Designing a minibinder for a DUF2949 domain-containing protein

The target is a DUF2949 domain-containing protein from unclassified Synechococcaceae.

Target sequence: MYSSGSPHLSHSDEQLYQFVEQRGLLQPQQLALALKLQRQLYGPLEMILWQLGFINSFDLAQFWDFKAGLSLSQN

Starting binder: SFRKLIEAEIQVMKILESDKSDEEKIKEIKKLVEEFKKNASPKELEAYREGLGGLVGWPHSDKNLPLAIQRFKNISKEERDYLVEHAKKLLQ

Co-folded model of the target and the binder:
Amino acid sequence: MYSSGSPHLSHSDEQLYQFVEQRGLLQPQQLALALKLQRQLYGPLEMILWQLGFINSFDLAQFWDFKAGLSLSQN
Amino acid sequence: SFRKLIEAEIQVMKILESDKSDEEKIKEIKKLVEEFKKNASPKELEAYREGLGGLVGWPHSDKNLPLAIQRFKNISKEERDYLVEHAKKLLQ
């Protein structure tokens, strides 16, 4: 959990962040920049990553599937 | 259901694909988003905030909208169609 003064990461964004970090899909500096800009842009993490060009459109769709799997497999 | 969110995303897509200026697209999408927010269920609002529903489902921030317009112009038609159809499947 981040300290006060930062945007709240949603549960799905936290899970996506861990997924991306653990698989080494992006450099730590790229992830840090995306989180910083997310505070200004108010977008989901995958959309920020896509806007920055750090992931392509097919990766974006896979990240959507990842997030949907978190919701659809619940309960 | 996600009916209002799906309808809003379809309308955003139509605006993004139109021949209108970027300024006109921004104006129309902002109007559409405000109407969606007034009428959406709590469930739809949460999905909208999460960006679930794809490239065209995230007109949630005035700061993002010019960037989304530019990014949308810079991907191929095949990529746009892929994202739109993928988003529709996620919201069904």
């Amino acid at each position: 959990m981040y300290s006060s003064g930062s945007p709240h990461l949603s549960h799905s964004d936290e899970q996506l962040y861990q997924f991306v970090e653990q698989r080494g899909l992006l450099q730590p500096q790229q992830l840090a920049l995306a989180l910083k800009l997310q505070r200004q842009l108010y977008g989901p993490l995958e959309m920020i990553l896509w806007q920055l060009g750090f992931i392509n459109s097919f990766d974006l769709a896979q990240f959507w599937d990842f997030k949907a799997g978190l919701s659809l497999s619940q309960n | 259901s996600f009916r209002k969110l799906i309808e809003a995303e379809i309308q955003v897509m139509k605006i993004l694909e139109s021949d209108k200026s970027d300024e006109e697209k921004i104006k129309e999408i902002k109007k559409l988003v405000e109407e969606f927010k007034k009428n959406a269920s709590p469930k739809e609002l949460e999905a909208y905030r999460e960006g679930l529903g794809g490239l065209v489902g995230w007109p949630h921030s005035d700061k993002n909208l010019p960037l989304a317009i530019q990014r949308f112009k810079n991907i191929s038609k095949e990529e746009r169609d892929y994202l739109v159809e993928h988003a529709k499947k996620l919201l069904q």

All structures and binding changes here are computed, reflecting how a model judges each variant's interface, and none is measured.

1. Problem: What do the binder swaps A8F in helix 1 and G57A in helix 4 do? Solution: Predicted binding is improved, and this becomes the running best. Neither position steadily touches the target before or after, but binder R71 gains contact with target G53 and a hydrogen bond to the target's I55 backbone. The effect may be indirect, since alanine suits a helix better than glycine.

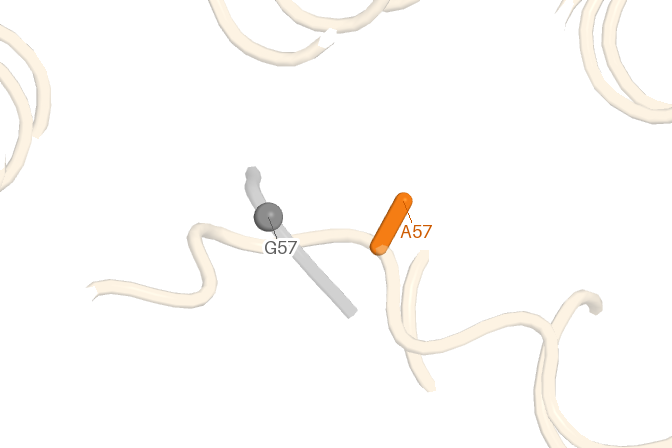
G57A, with the old binder laid onto the new pose and no target residue near enough to draw; close-ups show old side chains gray, new ones orange and target residues blue. Only one of the repeated predictions is pictured each time, with dashes for its possible hydrogen bonds; the text goes by what most predictions agree on, which may be fewer bonds.

2. Problem: How does P59V in helix 4 fare? Solution: The calculation favors it, so it is kept. Neither residue makes steady target contact, but neighboring binder W58 now rests against target L41 and hydrogen-bonds to target Q51, while some contacts elsewhere fade. Removing proline plausibly relaxes this helix.

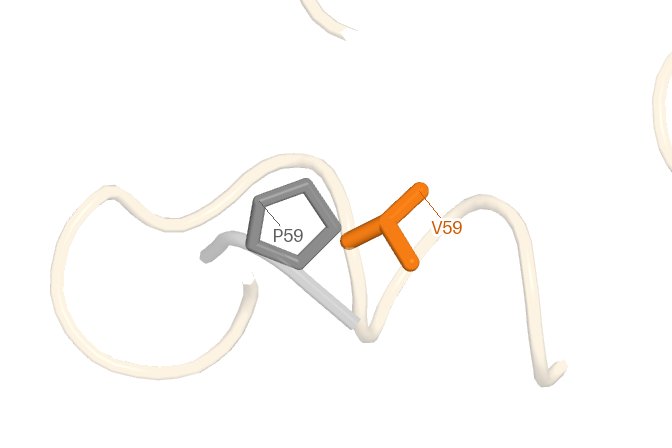
P59V, with no target residue near enough to draw.

3. Problem: What follows from M13L, Y48I, V56A and W58Y? Solution: The variant is expected to be a stronger binder and becomes the running best. Only position 58 steadily touches the target. Tyrosine gives up tryptophan's contacts with target L41, G43 and I48, but retains target M47 and the hydrogen bond to target Q51. The backbone of binder G51 gains hydrogen bonds to target S12 and K67. No single swap can be credited.

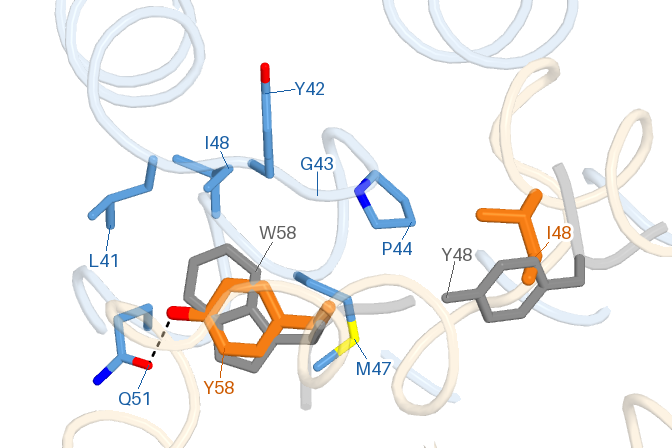
W58Y and Y48I, with target L41, M47, I48 and Q51.

4. Problem: How do L55Y in helix 4 and E79S in helix 6 compare with the running best? Solution: Predicted binding is sharply reduced, and the model cannot place the binder reliably. In the running best, L55 lies against target M47 and E79 against target S57. Tyrosine may crowd the first site, or serine may leave the second underfilled.

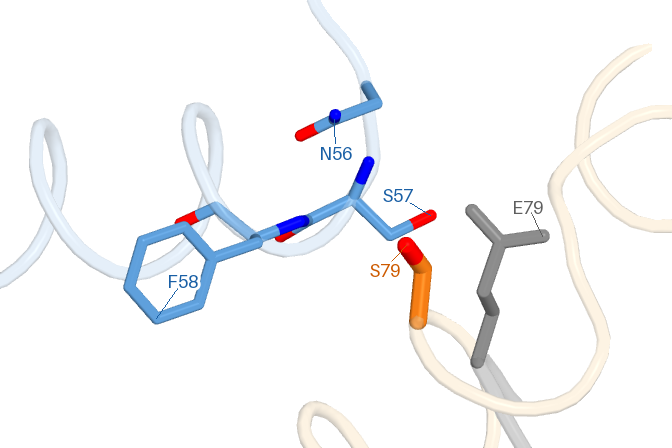
E79S laid onto the earlier pose, with target N56, S57 and F58.

5. Problem: What about E9H with L67Q and R71E in helix 5? Solution: The calculation strongly disfavors them and finds no trustworthy arrangement. Before the swaps, E9 touches target W64, L67's backbone bonds to target Q51, and R71 hydrogen-bonds to the target backbone at W50 and I55. Glutamate cannot donate those bonds, making R71E a plausible culprit.

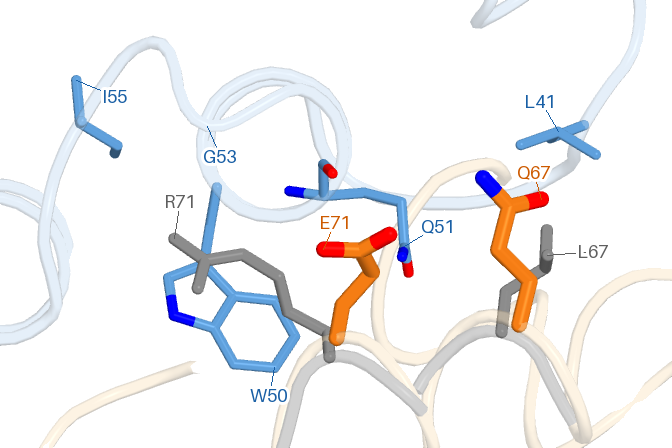
R71E and L67Q laid onto the earlier pose, with target W50, Q51 and I55.

6. Problem: What do E9D, A57S and the loop swap I75L do? Solution: They are predicted to weaken binding and are dropped. The shorter D9 loses target W64, serine keeps alanine's contact with target P44, and L75 sits more firmly on target W50. Binder F72 and H86 lose target W50 and W64, respectively, so poorer coverage of these tryptophans may be responsible.

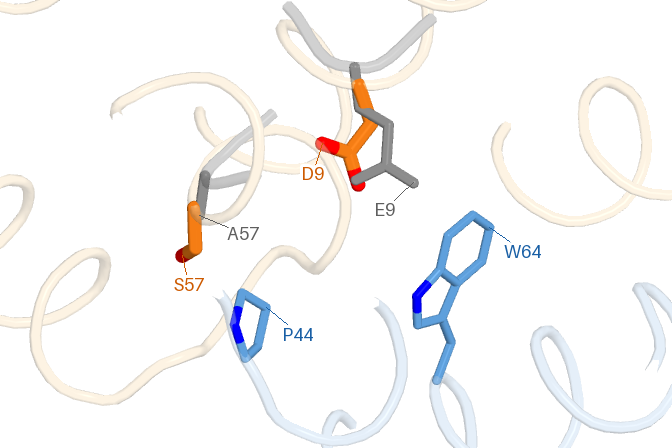
A57S and E9D, with target P44 and W64.

7. Problem: How do F2L, G51N, G54L and N64R fare? Solution: The variant is far less likely to bind, by the model, and its placement is uncertain. In the running best, G51 bonds to target S12 and K67, N64 bonds to the target's Y42 backbone, and F2 and G54 only graze the target. Replacing the loop glycines may distort the backbone, though arginine could also be too long for position 64.

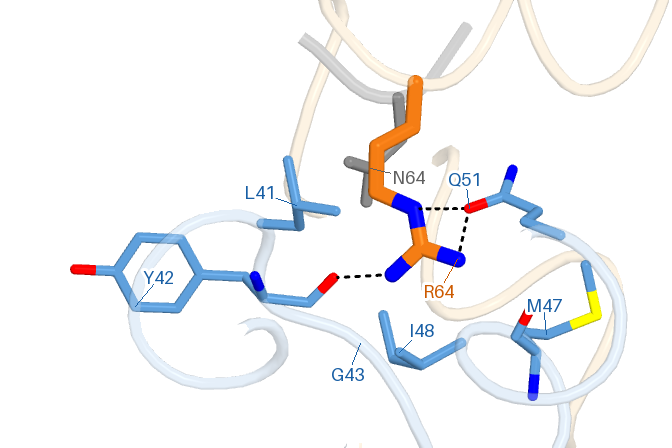
N64R, with target L41, Y42 and G43.

8. Problem: What happens with L55A and R71K? Solution: Predicted binding is essentially unchanged, and the running best stays. A55 only brushes target M47, where leucine packed. K71 keeps arginine's hydrogen bond to the target's W50 backbone but loses the one to target I55. New contacts, including binder L13 with target W64, may compensate.

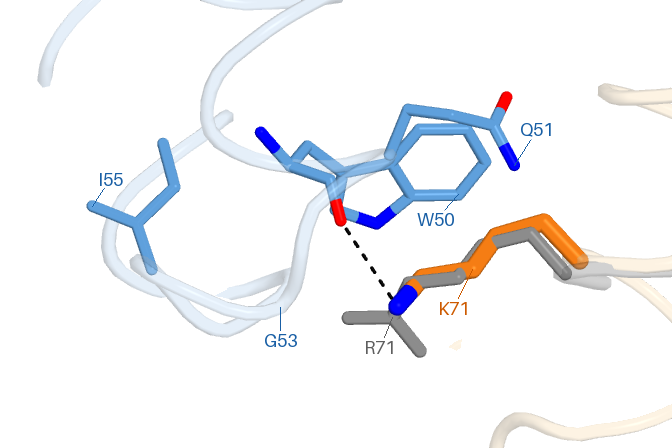
R71K, with target W50, Q51 and I55.

9. Problem: What comes of E9D, R49M, G51Q and E79R? Solution: A much weaker binder is expected, with no dependable pose. Before the swaps, E9 touches target W64, R49 skims target S10, G51 bonds to target S12 and K67, and E79 meets target S57. Losing glycine 51 is again a suspect, as is the charge reversal at 79.

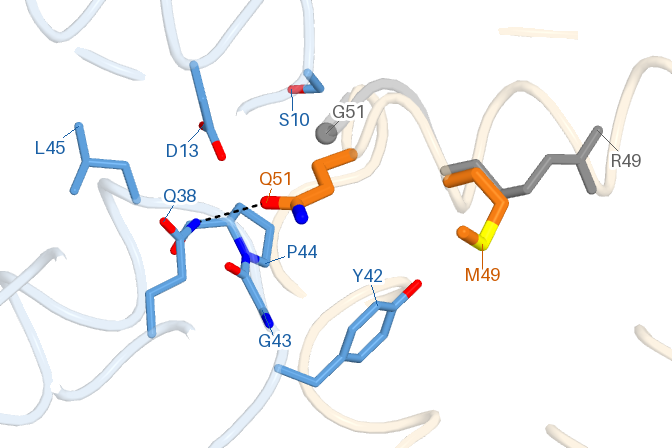
G51Q and R49M, with target S10, D13 and P44.

10. Problem: How does the binder take G54L, R71K and I75T? Solution: Predicted binding is reduced, so they are set aside. L54 settles on target W64, which glycine only grazed, while binder H86 loses that contact. K71 again misses target I55, and position 75 remains marginal. Since R71K appeared in a neutral trial, the other swaps seem likelier causes.

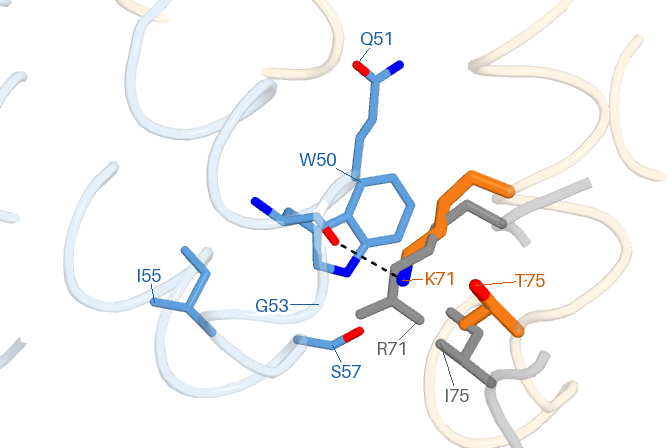
R71K and I75T, with target W50, I55 and S57.

11. Problem: What do V84I and H86Y in helix 6 do? Solution: They are predicted to strengthen binding and join the running best. Position 84 makes no steady target contact either way. Y86 loses histidine's hydrogen bond to the target's A61 backbone, but still covers target A61, W64 and D65 and bonds to D65. Its larger ring may fit this patch better, though the swaps are not tested separately.

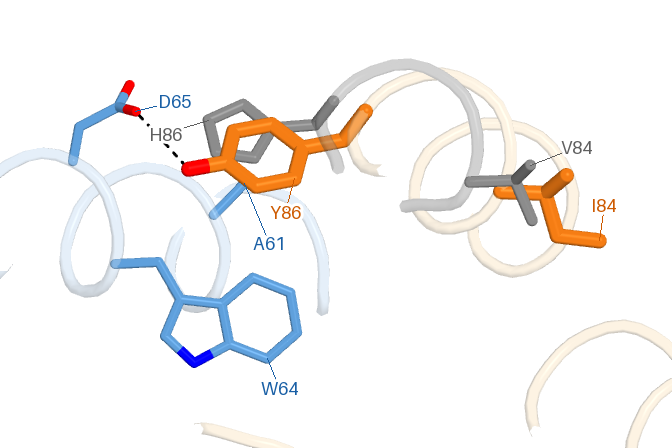
H86Y and V84I, with target A61, W64 and D65.

12. Problem: What about A68V in helix 5 with Y82K and L83M in helix 6? Solution: This variant is more likely to bind, by the model, and becomes the running best. V68 presses on target W50, which alanine scarcely reached. K82 keeps target F58 and trades target A61 for S57. M83 keeps target S57 and exchanges target W64 for W50 and L60. Added nonpolar packing around that W50 may explain the gain, although binder F72 loosens there.

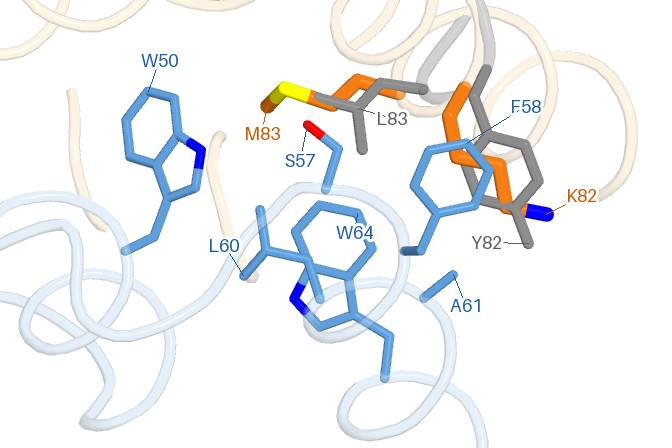
L83M and Y82K, with target W50, S57, F58 and L60.

13. Problem: How do L52F, V68G, F72Y and K82D fare? Solution: They are heavily disfavored by the calculation, which leaves the complex unresolved. In the running best, L52 lies against target S12 and K67, V68 against target W50, and K82 against target S57 and F58, while F72 is peripheral. Glycine and aspartate probably strip away packing, and phenylalanine may crowd the loop.

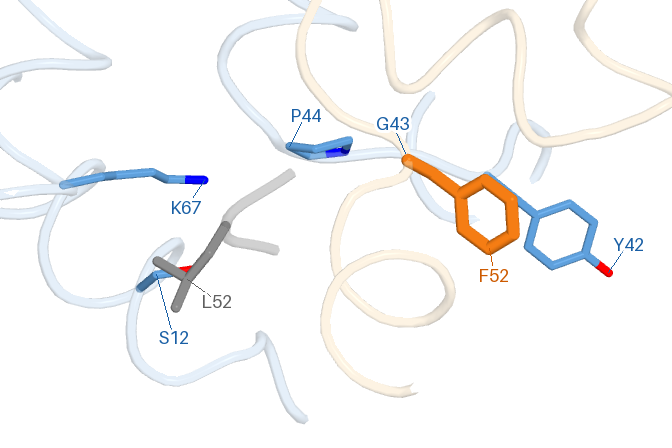
L52F laid onto the earlier pose, with target S12, P44 and K67.

14. Problem: What follows from E9W, E79N and Y86V? Solution: Predicted binding is greatly reduced, and no reliable pose emerges. Beforehand, E9 just reaches target W64, E79 meets target S57 and F58, and Y86 covers target A61, W64 and D65. Valine has neither the ring nor the hydroxyl that bonds to D65, which may account for part of the loss.

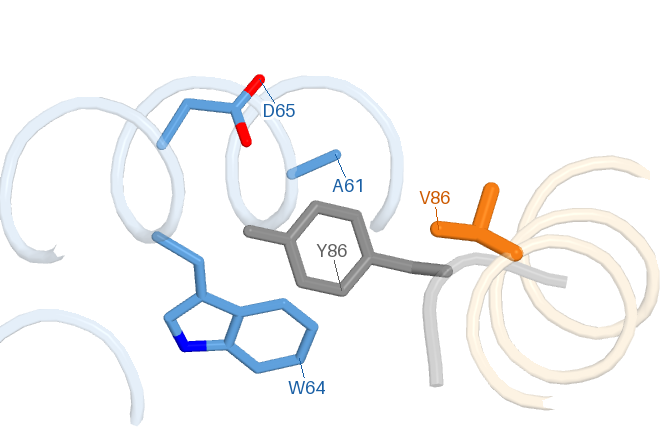
Y86V laid onto the earlier pose, with target A61, W64 and D65.

15. Problem: What does E50D in helix 3 do? Solution: Predicted binding is about the same, and the swap is not kept. Both residues hydrogen-bond to target S10 and S12 through their own backbone, which probably explains why a shorter side chain is tolerated.

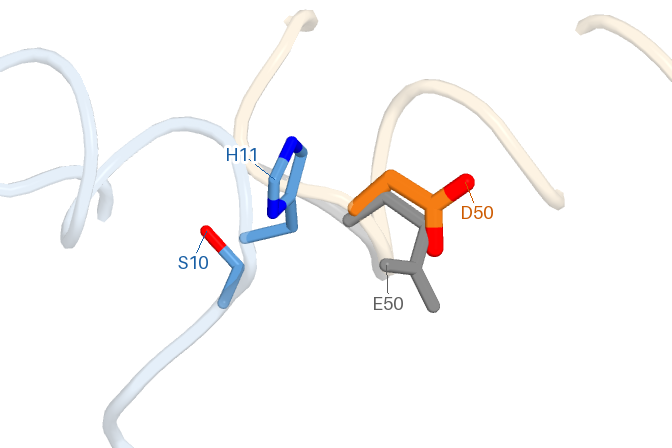
E50D, with target S10 and H11.

16. Problem: What happens with Y58I and K63S? Solution: They are predicted to weaken binding severely, leaving the binder's position in doubt. In the running best, Y58 rests on target M47 and hydrogen-bonds to target Q51, whereas K63 only brushes target Q40 and L41. Isoleucine cannot make that bond, so Y58I seems the likelier cause.

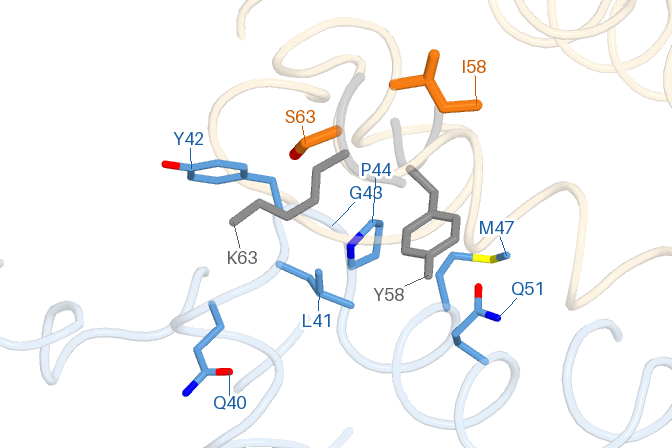
Y58I and K63S laid onto the earlier pose, with target L41, M47 and Q51.

The best design overall comes from trial 12 and carries the swaps of trials 1, 2, 3, 11 and 12. It is expected to be a much stronger binder than the starting design, and its interface is modelled with confidence.

Final binder: SFRKLIEFEIQVLKILESDKSDEEKIKEIKKLVEEFKKNASPKELEAIREGLGGLAAYVHSDKNLPLVIQRFKNISKEERDKMIEYAKKLLQ

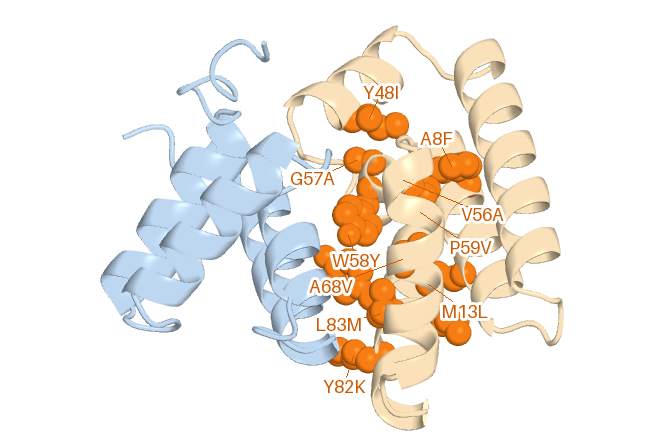
The final complex, with the target pale blue, the binder pale orange and side chains that differ from the start as orange spheres.

The predictions favor nonpolar packing around target W50, supplied by binder V68 and M83, beside a positive hydrogen-bond donor at binder 71, where arginine is retained and lysine seems tolerable. They favor rings that also hydrogen-bond: binder Y58 at target M47 and Q51, and binder Y86 at target A61, W64 and D65. Long side chains at binder 79 and 82 cover target S57 and F58. The backbone of binder 50 and 51 holds target S10, S12 and K67, and binder N64 holds the target's Y42 backbone.

The calculation disfavors variants that replace binder G51, G54 or E79, enlarge binder 52 or 55, put acids at binder 71 or 82, or remove the rings at binder 58 or 86. All of these come in combination with other swaps, so each warning is an inference.